Editing a nanobody against a Sen15 domain protein

How does a protein grip a surface that mixes strand backbone, greasy helical side chains and charged loops? That is the problem posed by our target, a tRNA-splicing endonuclease subunit Sen15 domain-containing protein from Agaricomycetes incertae sedis. Every structure and change in binding here is computed, not measured.

Target: MCFFPQYTILSPYLARYPRSAGVIYQTYNDLLLAQQWSELEVVDLSFCQRVGFRGVRPEMDTRSYVVPCSLAEVLSMSWMQSAFEAFGEPQELYLAITSDDSSLVYYKLSLGMTKPPV

Starting nanobody: QVQLVETGGGLVQPGGSLRLSCTASGFTFGVSKMYWVRQAPGKGLEWLSEISGNGGETSYADSVKGRFTISRDNAKNTLYLQMNSLQPDDTAVYFCAKRGIYLEGGPLALGYWGQGTQVTVSS

In silico complex, binder last:
Amino acid sequence: MCFFPQYTILSPYLARYPRSAGVIYQTYNDLLLAQQWSELEVVDLSFCQRVGFRGVRPEMDTRSYVVPCSLAEVLSMSWMQSAFEAFGEPQELYLAITSDDSSLVYYKLSLGMTKPPV
Amino acid sequence: QVQLVETGGGLVQPGGSLRLSCTASGFTFGVSKMYWVRQAPGKGLEWLSEISGNGGETSYADSVKGRFTISRDNAKNTLYLQMNSLQPDDTAVYFCAKRGIYLEGGPLALGYWGQGTQVTVSS
């Protein structure tokens, strides 16, 4: 039988979001096992049709926020707004983008305010 | 699409008061931190005040602390700036603003700004 404890923690969310299950599972394992984040929590991002994660990176004392995505997806500005809103508008969050070859790349999105030049 | 519209500017005598309003749409107003910013003639942008989404946390630039009060009514999707003890140096275009999203290492994302409302403090 399978000894993947990540499935036990994630399984209700993978069932709820089957189209995102692969990126959710891959990202969770990367954060927990490869990067060894602590206090890793699953956050429901229903508008984005997935879950996200919050936790503490090694050697840090503040929380970081991650949203799993597929490279094949088209992401709108309203989608990204909803992701920020669901985490309570943190200063930054990371998109964990998975490609078809199972590579995973993180992109940092930030909130900022710059008025256009005149 | 995010829209911010300021109203309530005008001409006022020194020592007078004005209340600015900013109506918002296209986003979840009640979770979003909001800002008031002004631009005096020939000067750059000056941050004035910010307020948390639920209204529980506010902060002010030293230049306006004690005279200006930021508030919000989340039921009306409206941000306010109460301006008291106005002086000629407060003459500016006043903007409400919301943070935008940008990618680190990519082009700088623009925040969302209203068109501004003119406040003129003069005898």

Numbering runs sequentially along each chain, without an antibody scheme, and residues are the binder's unless assigned to the target. Each round edits the parent, the best design so far.

Q: What's the verdict on Arg99Ser+Gly111Asn?

A: Very unfavourable, with much weaker predicted binding. In the parent's CDR3 loop, Arg99 forms a salt bridge with target Glu89 and a hydrogen bond with target Gln91, while Gly111 pairs backbones with target Thr114. The variant cannot be placed reliably, so neither edit can be singled out.

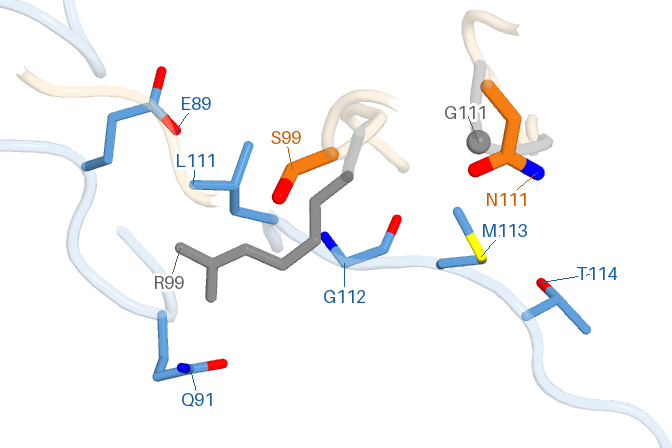
Arg99Ser+Gly111Asn near target Glu89, Gln91 and Thr114, with old side chains gray, new ones orange and target residues blue. Throughout, dashed lines are the polar contacts of just the one model drawn; the text goes by what most predictions agree on, which may be fewer bonds.

Q: Does Arg99Ser+Glu104Asp loosen the hold on the target?

A: Yes, the predicted hold is reduced. Arginine goes again, and Glu104, which lies against target Lys108 and bonds to its backbone, is shortened. Serine may be too small to rest on target Leu111 and Gly112 as arginine does, but there is no dependable structure to check.

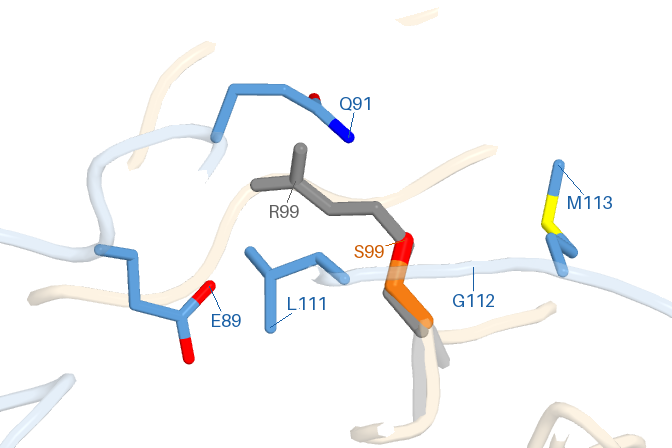
Arg99Ser beside target Glu89, Gln91, Leu111 and Gly112.

Q: Would you expect Ile101Leu to improve, impair or maintain binding?

A: It is predicted to impair binding severely. Ile101, in CDR3, sits among target Met77, Met80, Gln81, Phe84 and Leu109, a largely hydrophobic patch between helix and strand. Leucine merely moves a branch, yet no convincing complex emerges, which suggests that shape matters here as well as greasiness.

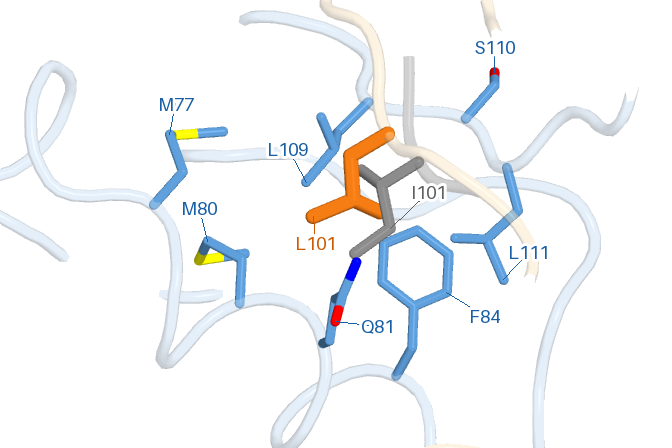
Ile101Leu among target Met77, Met80, Phe84 and Leu109.

Q: Imagine the parent with Thr28Ile+Leu110Asn. How would its affinity compare?

A: Predicted affinity is higher, and this becomes the parent. In CDR1, Ile28 trades threonine's side-chain hydrogen bond to target Glu85 for packing, keeping the backbone bond. In CDR3, Leu110 leaned on target Pro116, whereas Asn110 pairs backbones with target Thr114. Nearby Leu108 shifts from target Thr114 to target Met77 and Met80. Either edit could supply the gain.

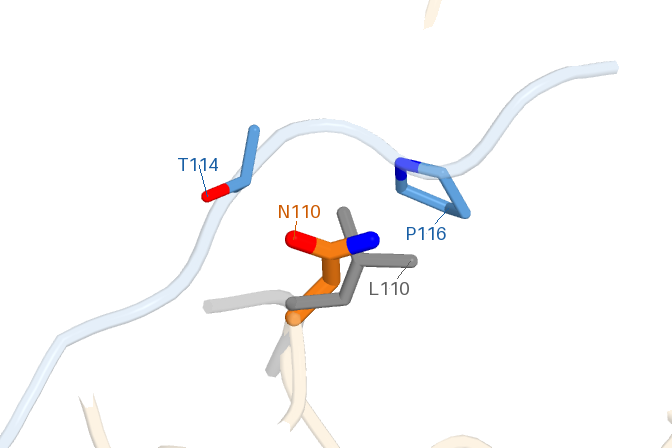
Leu110Asn beside target Thr114 and Pro116.

Q: Suppose I claim that Phe27Tyr+Glu104Ile makes a better binder. Do you agree?

A: Disagree; it is predicted to bind worse. Phe27 in CDR1 only grazes the target helix, and tyrosine finds no lasting contact. Ile104 keeps the backbone pairing with target Lys108 but lacks glutamate's additional hydrogen bond, and Leu108 leaves the target methionines. Any of these losses might contribute.

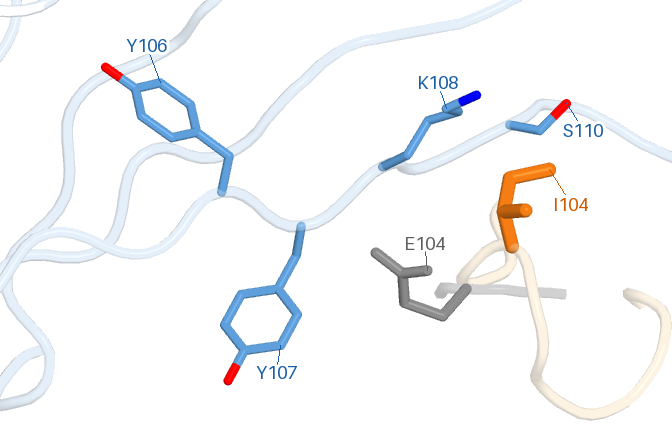
Glu104Ile beside target Tyr107, Lys108 and Ser110.

Q: What's the verdict on Leu108Pro?

A: Favourable: predicted binding improves, and the edit is kept. Leucine's packing against target Met77 and Met80 gives way to a light touch on target Thr114. Meanwhile Tyr102 regains contact with target Ser110 and Leu111, and Glu104 swaps a hydrogen bond for a salt bridge with target Lys108. Proline restricts the backbone, so it may help by shaping CDR3.

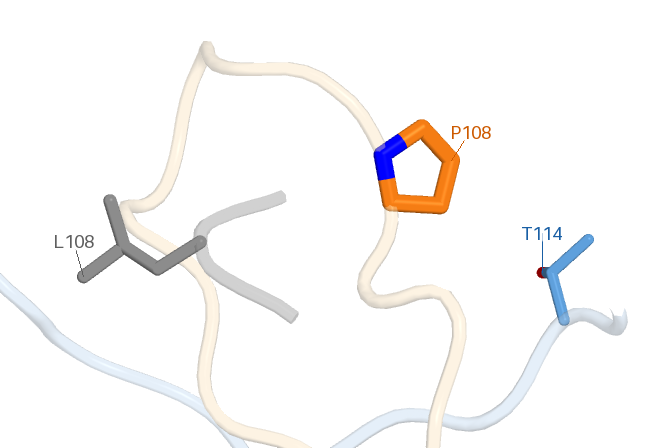
Leu108Pro near target Thr114, with the old binder laid onto the new pose.

Q: Does Ser32Tyr+Gly100Ser weaken the grip?

A: Yes, the computed grip is far weaker. In the parent, Ser32 of CDR1 hydrogen-bonds to target Glu89, and Gly100 pairs backbones with target Gly112. Both edits add bulk where room may be scarce, although the variant's placement is too uncertain to show a clash.

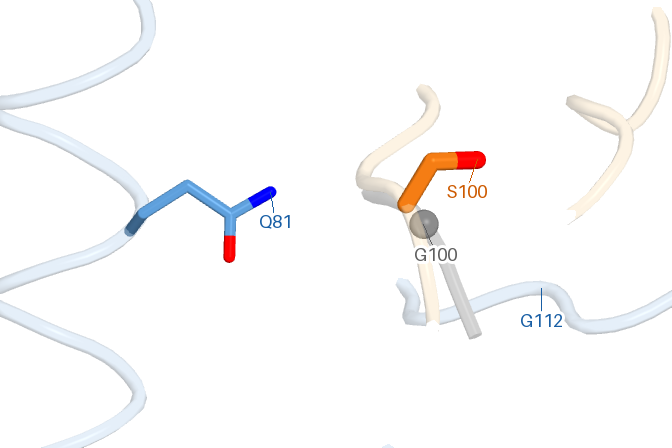
Gly100Ser near target Gln81 and Gly112.

Q: Will Arg99Gln+Glu104Val improve, impair or maintain binding?

A: It is expected to improve binding, and both edits carry forward. Gln99 gives up arginine's bonds to target Glu89 and Gln91, but stays against target Leu111 and Gly112 and adds target Met113. Val104 loses the salt bridge to target Lys108 while keeping the packing and backbone pairing. Both bridges thus appear dispensable. Valine's liking for strands might help, but the similar isoleucine was part of a losing pair, so credit stays unassigned.

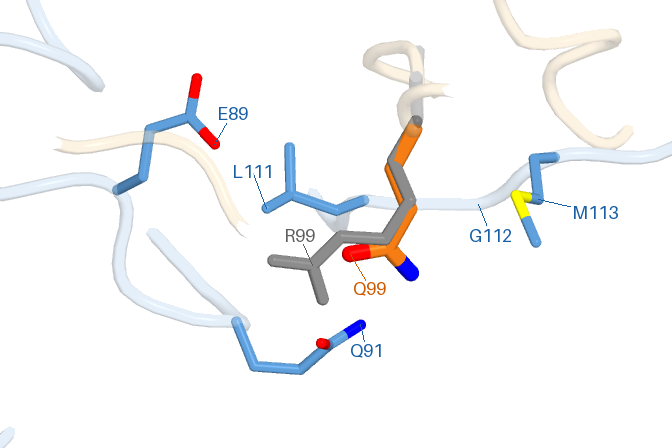
Arg99Gln beside target Glu89, Gln91, Leu111 and Met113.

Q: Picture a version differing only by Tyr102Ile. How does its affinity compare?

A: Its modelled affinity is much lower. The backbone bond to target Ser110 survives, but the ring's packing across target Ser110, Leu111 and Gly112 vanishes. A broad, flat side chain probably covers this stretch in a way isoleucine cannot.

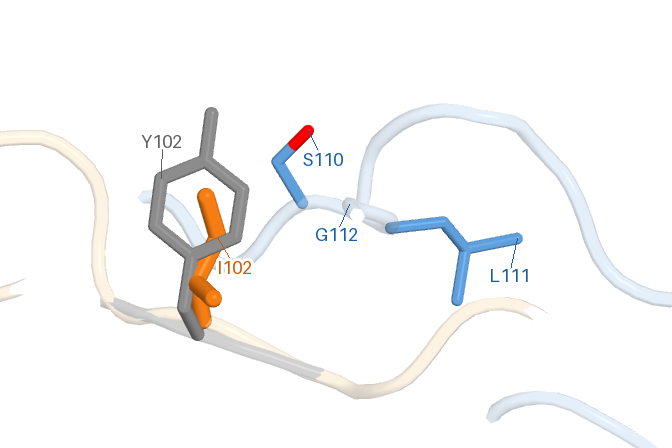
Tyr102Ile beside target Ser110, Leu111 and Gly112.

Q: The claim is that Phe27Asn+Ile101Leu beats the parent. Agree or disagree?

A: Disagree; predicted binding is far worse, with no trustworthy bound arrangement. Phe27 only skims target Gln81 and Glu85, while Ile101 occupies the hydrophobic patch. Leucine is the likelier cause, given its earlier result alone.

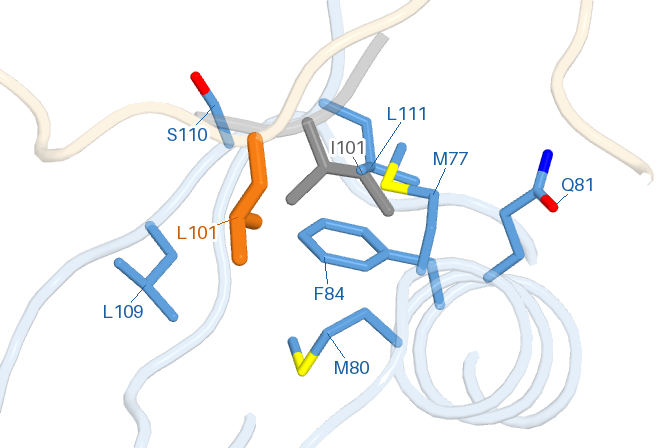
Ile101Leu with target Met77, Met80, Gln81 and Phe84.

Q: How would you judge Ile101Gln+Tyr102Thr?

A: Strongly unfavourable for predicted binding. Glutamine brings a polar amide to the hydrophobic patch, and threonine removes the ring lying along the target strand. Both plausibly cost packing, though the new contacts cannot be established.

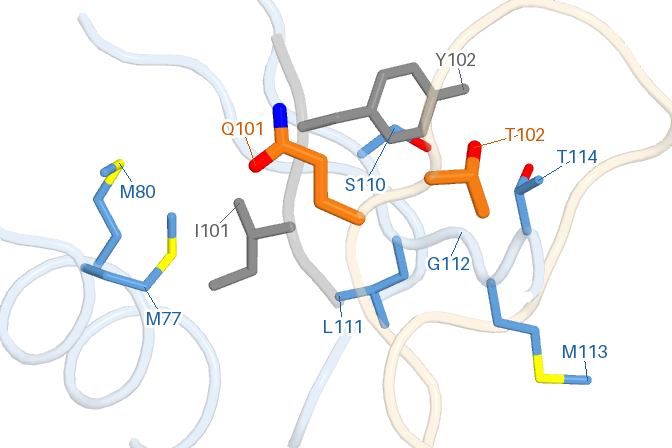
Ile101Gln+Tyr102Thr near target Met77, Met80 and Ser110, with the variant laid onto the parent's pose.

Q: Does Gly100His+Ile101Tyr reduce the hold?

A: Yes, the predicted hold drops sharply. Rings replace both the glycine paired with target Gly112 and the isoleucine nestled against the helix. Crowding is a reasonable inference, but the variant has no clear position on the target.

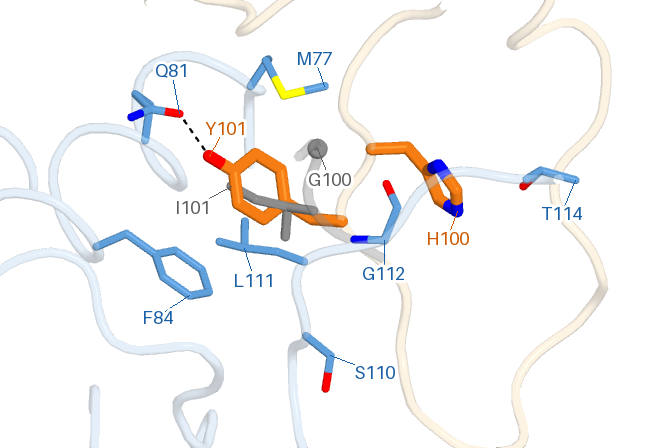
Gly100His+Ile101Tyr near target Met77, Gln81, Phe84 and Gly112.

Q: Should Asn110Gly improve, impair or maintain binding?

A: The prediction is that it impairs binding. In the current parent, Asn110 both pairs with target Thr114 and rests on target Pro116. Glycine keeps only the backbone bond, so lost packing or added flexibility may be the cost.

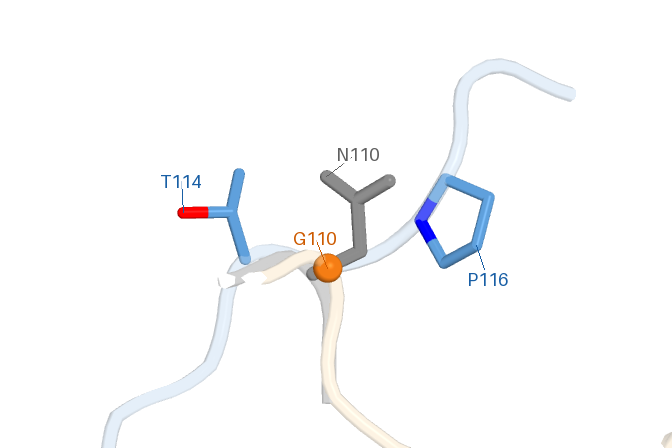
Asn110Gly beside target Thr114 and Pro116.

Q: Imagine adding Lys33Pro+Glu57Thr. Where does affinity land?

A: It is computed to fall below the parent's. Position 33 in CDR1 hardly reaches target Glu89 before or after, and position 57 in CDR2 makes no consistent contact either way. However, Ser32 loses its hydrogen bond to target Glu89, perhaps because the neighbouring proline alters the loop.

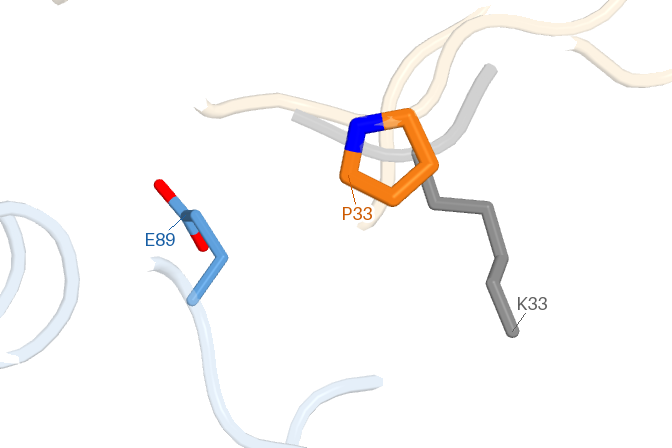
Lys33Pro near target Glu89.

Q: Someone says Ile28Lys makes a better binder. Do you agree?

A: Disagree; predicted binding is about equal, and the parent stays. Lysine keeps both the backbone hydrogen bond and the packing with target Glu85. Despite their opposite charges, no salt bridge appears.

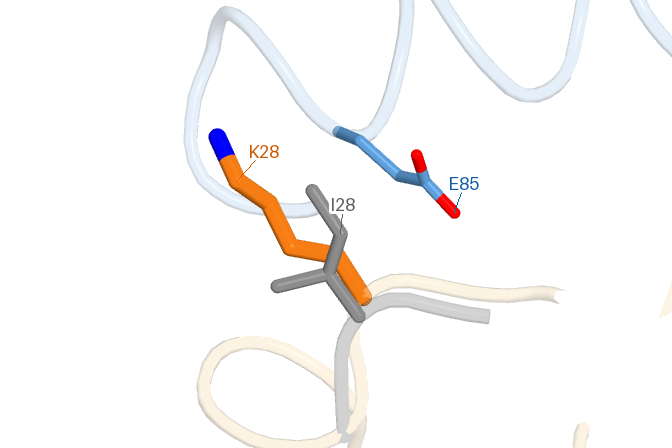
Ile28Lys beside target Glu85.

Q: What's the verdict on Ala97Gly+Tyr102His?

A: Unfavourable, with weaker predicted binding. At the base of CDR3, glycine loses alanine's contact with target Met113. His102 adds a hydrogen bond to the backbone of target Ser110 but no longer covers target Leu111 and Gly112. The extra bond apparently does not repay the lost packing.

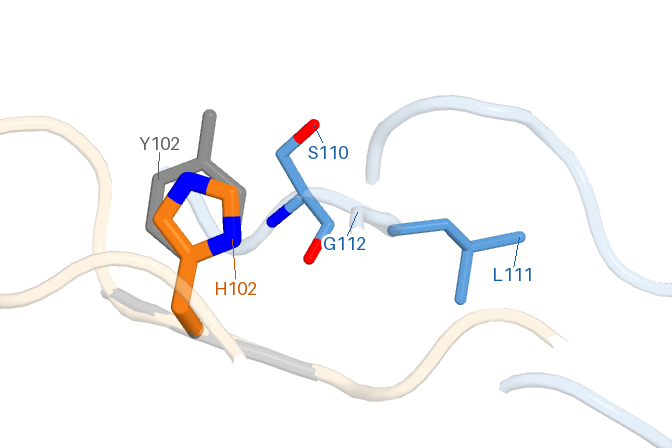
Tyr102His beside target Ser110, Leu111 and Gly112.

Q: Does Gln99Leu+Tyr112Thr loosen the grip?

A: Yes, the modelled grip is much looser. In the parent, Gln99 lies along target Leu111 to Met113, while Tyr112, at the end of CDR3, just brushes target Met77 and Gln81. With no reliable structure for the variant, the contacts do not explain the drop.

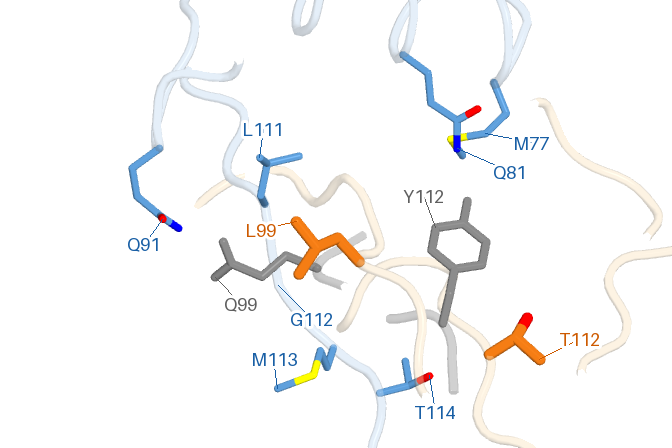
Gln99Leu+Tyr112Thr near target Met77, Gln81, Leu111 and Met113.

The best design overall carries Thr28Ile+Arg99Gln+Glu104Val+Leu108Pro+Leu110Asn. It is predicted to bind far better than the start, with moderate confidence in the modelled interface.

Final nanobody: QVQLVETGGGLVQPGGSLRLSCTASGFIFGVSKMYWVRQAPGKGLEWLSEISGNGGETSYADSVKGRFTISRDNAKNTLYLQMNSLQPDDTAVYFCAKQGIYLVGGPPANGYWGQGTQVTVSS

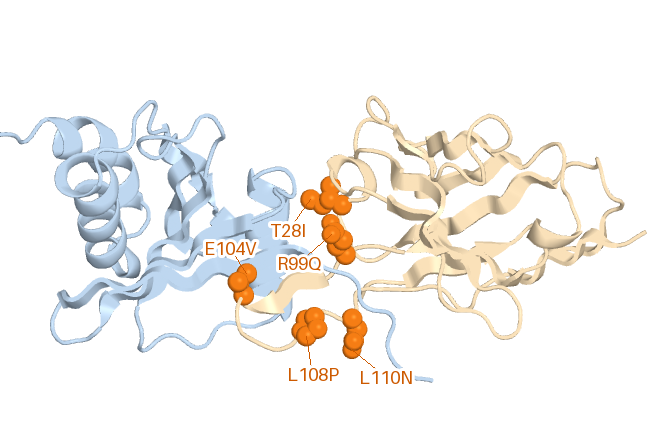
The final complex, with the target pale blue, the binder pale orange and side chains that differ from the start as orange spheres.

So what does this target want? The predictions favour a CDR3 that pairs backbones with it, through positions 100, 102 and 104 along target Lys108 to Gly112, and through 109 and 110 at target Thr114. They favour isoleucine at 101 for the hydrophobic patch, tyrosine's broad ring at 102, proline at 108, and asparagine over glycine at 110.

Paired edits give less direct support to small residues at Ser32, Ala97 and Gly100, and to uncharged Gln99 with Val104. Position 28 accepts isoleucine or lysine, and Lys98, never edited, keeps a salt bridge to target Glu89. The predictions argue against replacing Ile101, even with leucine, shrinking Tyr102 and, more tentatively, adding bulk at Gly100 or a proline at position 33.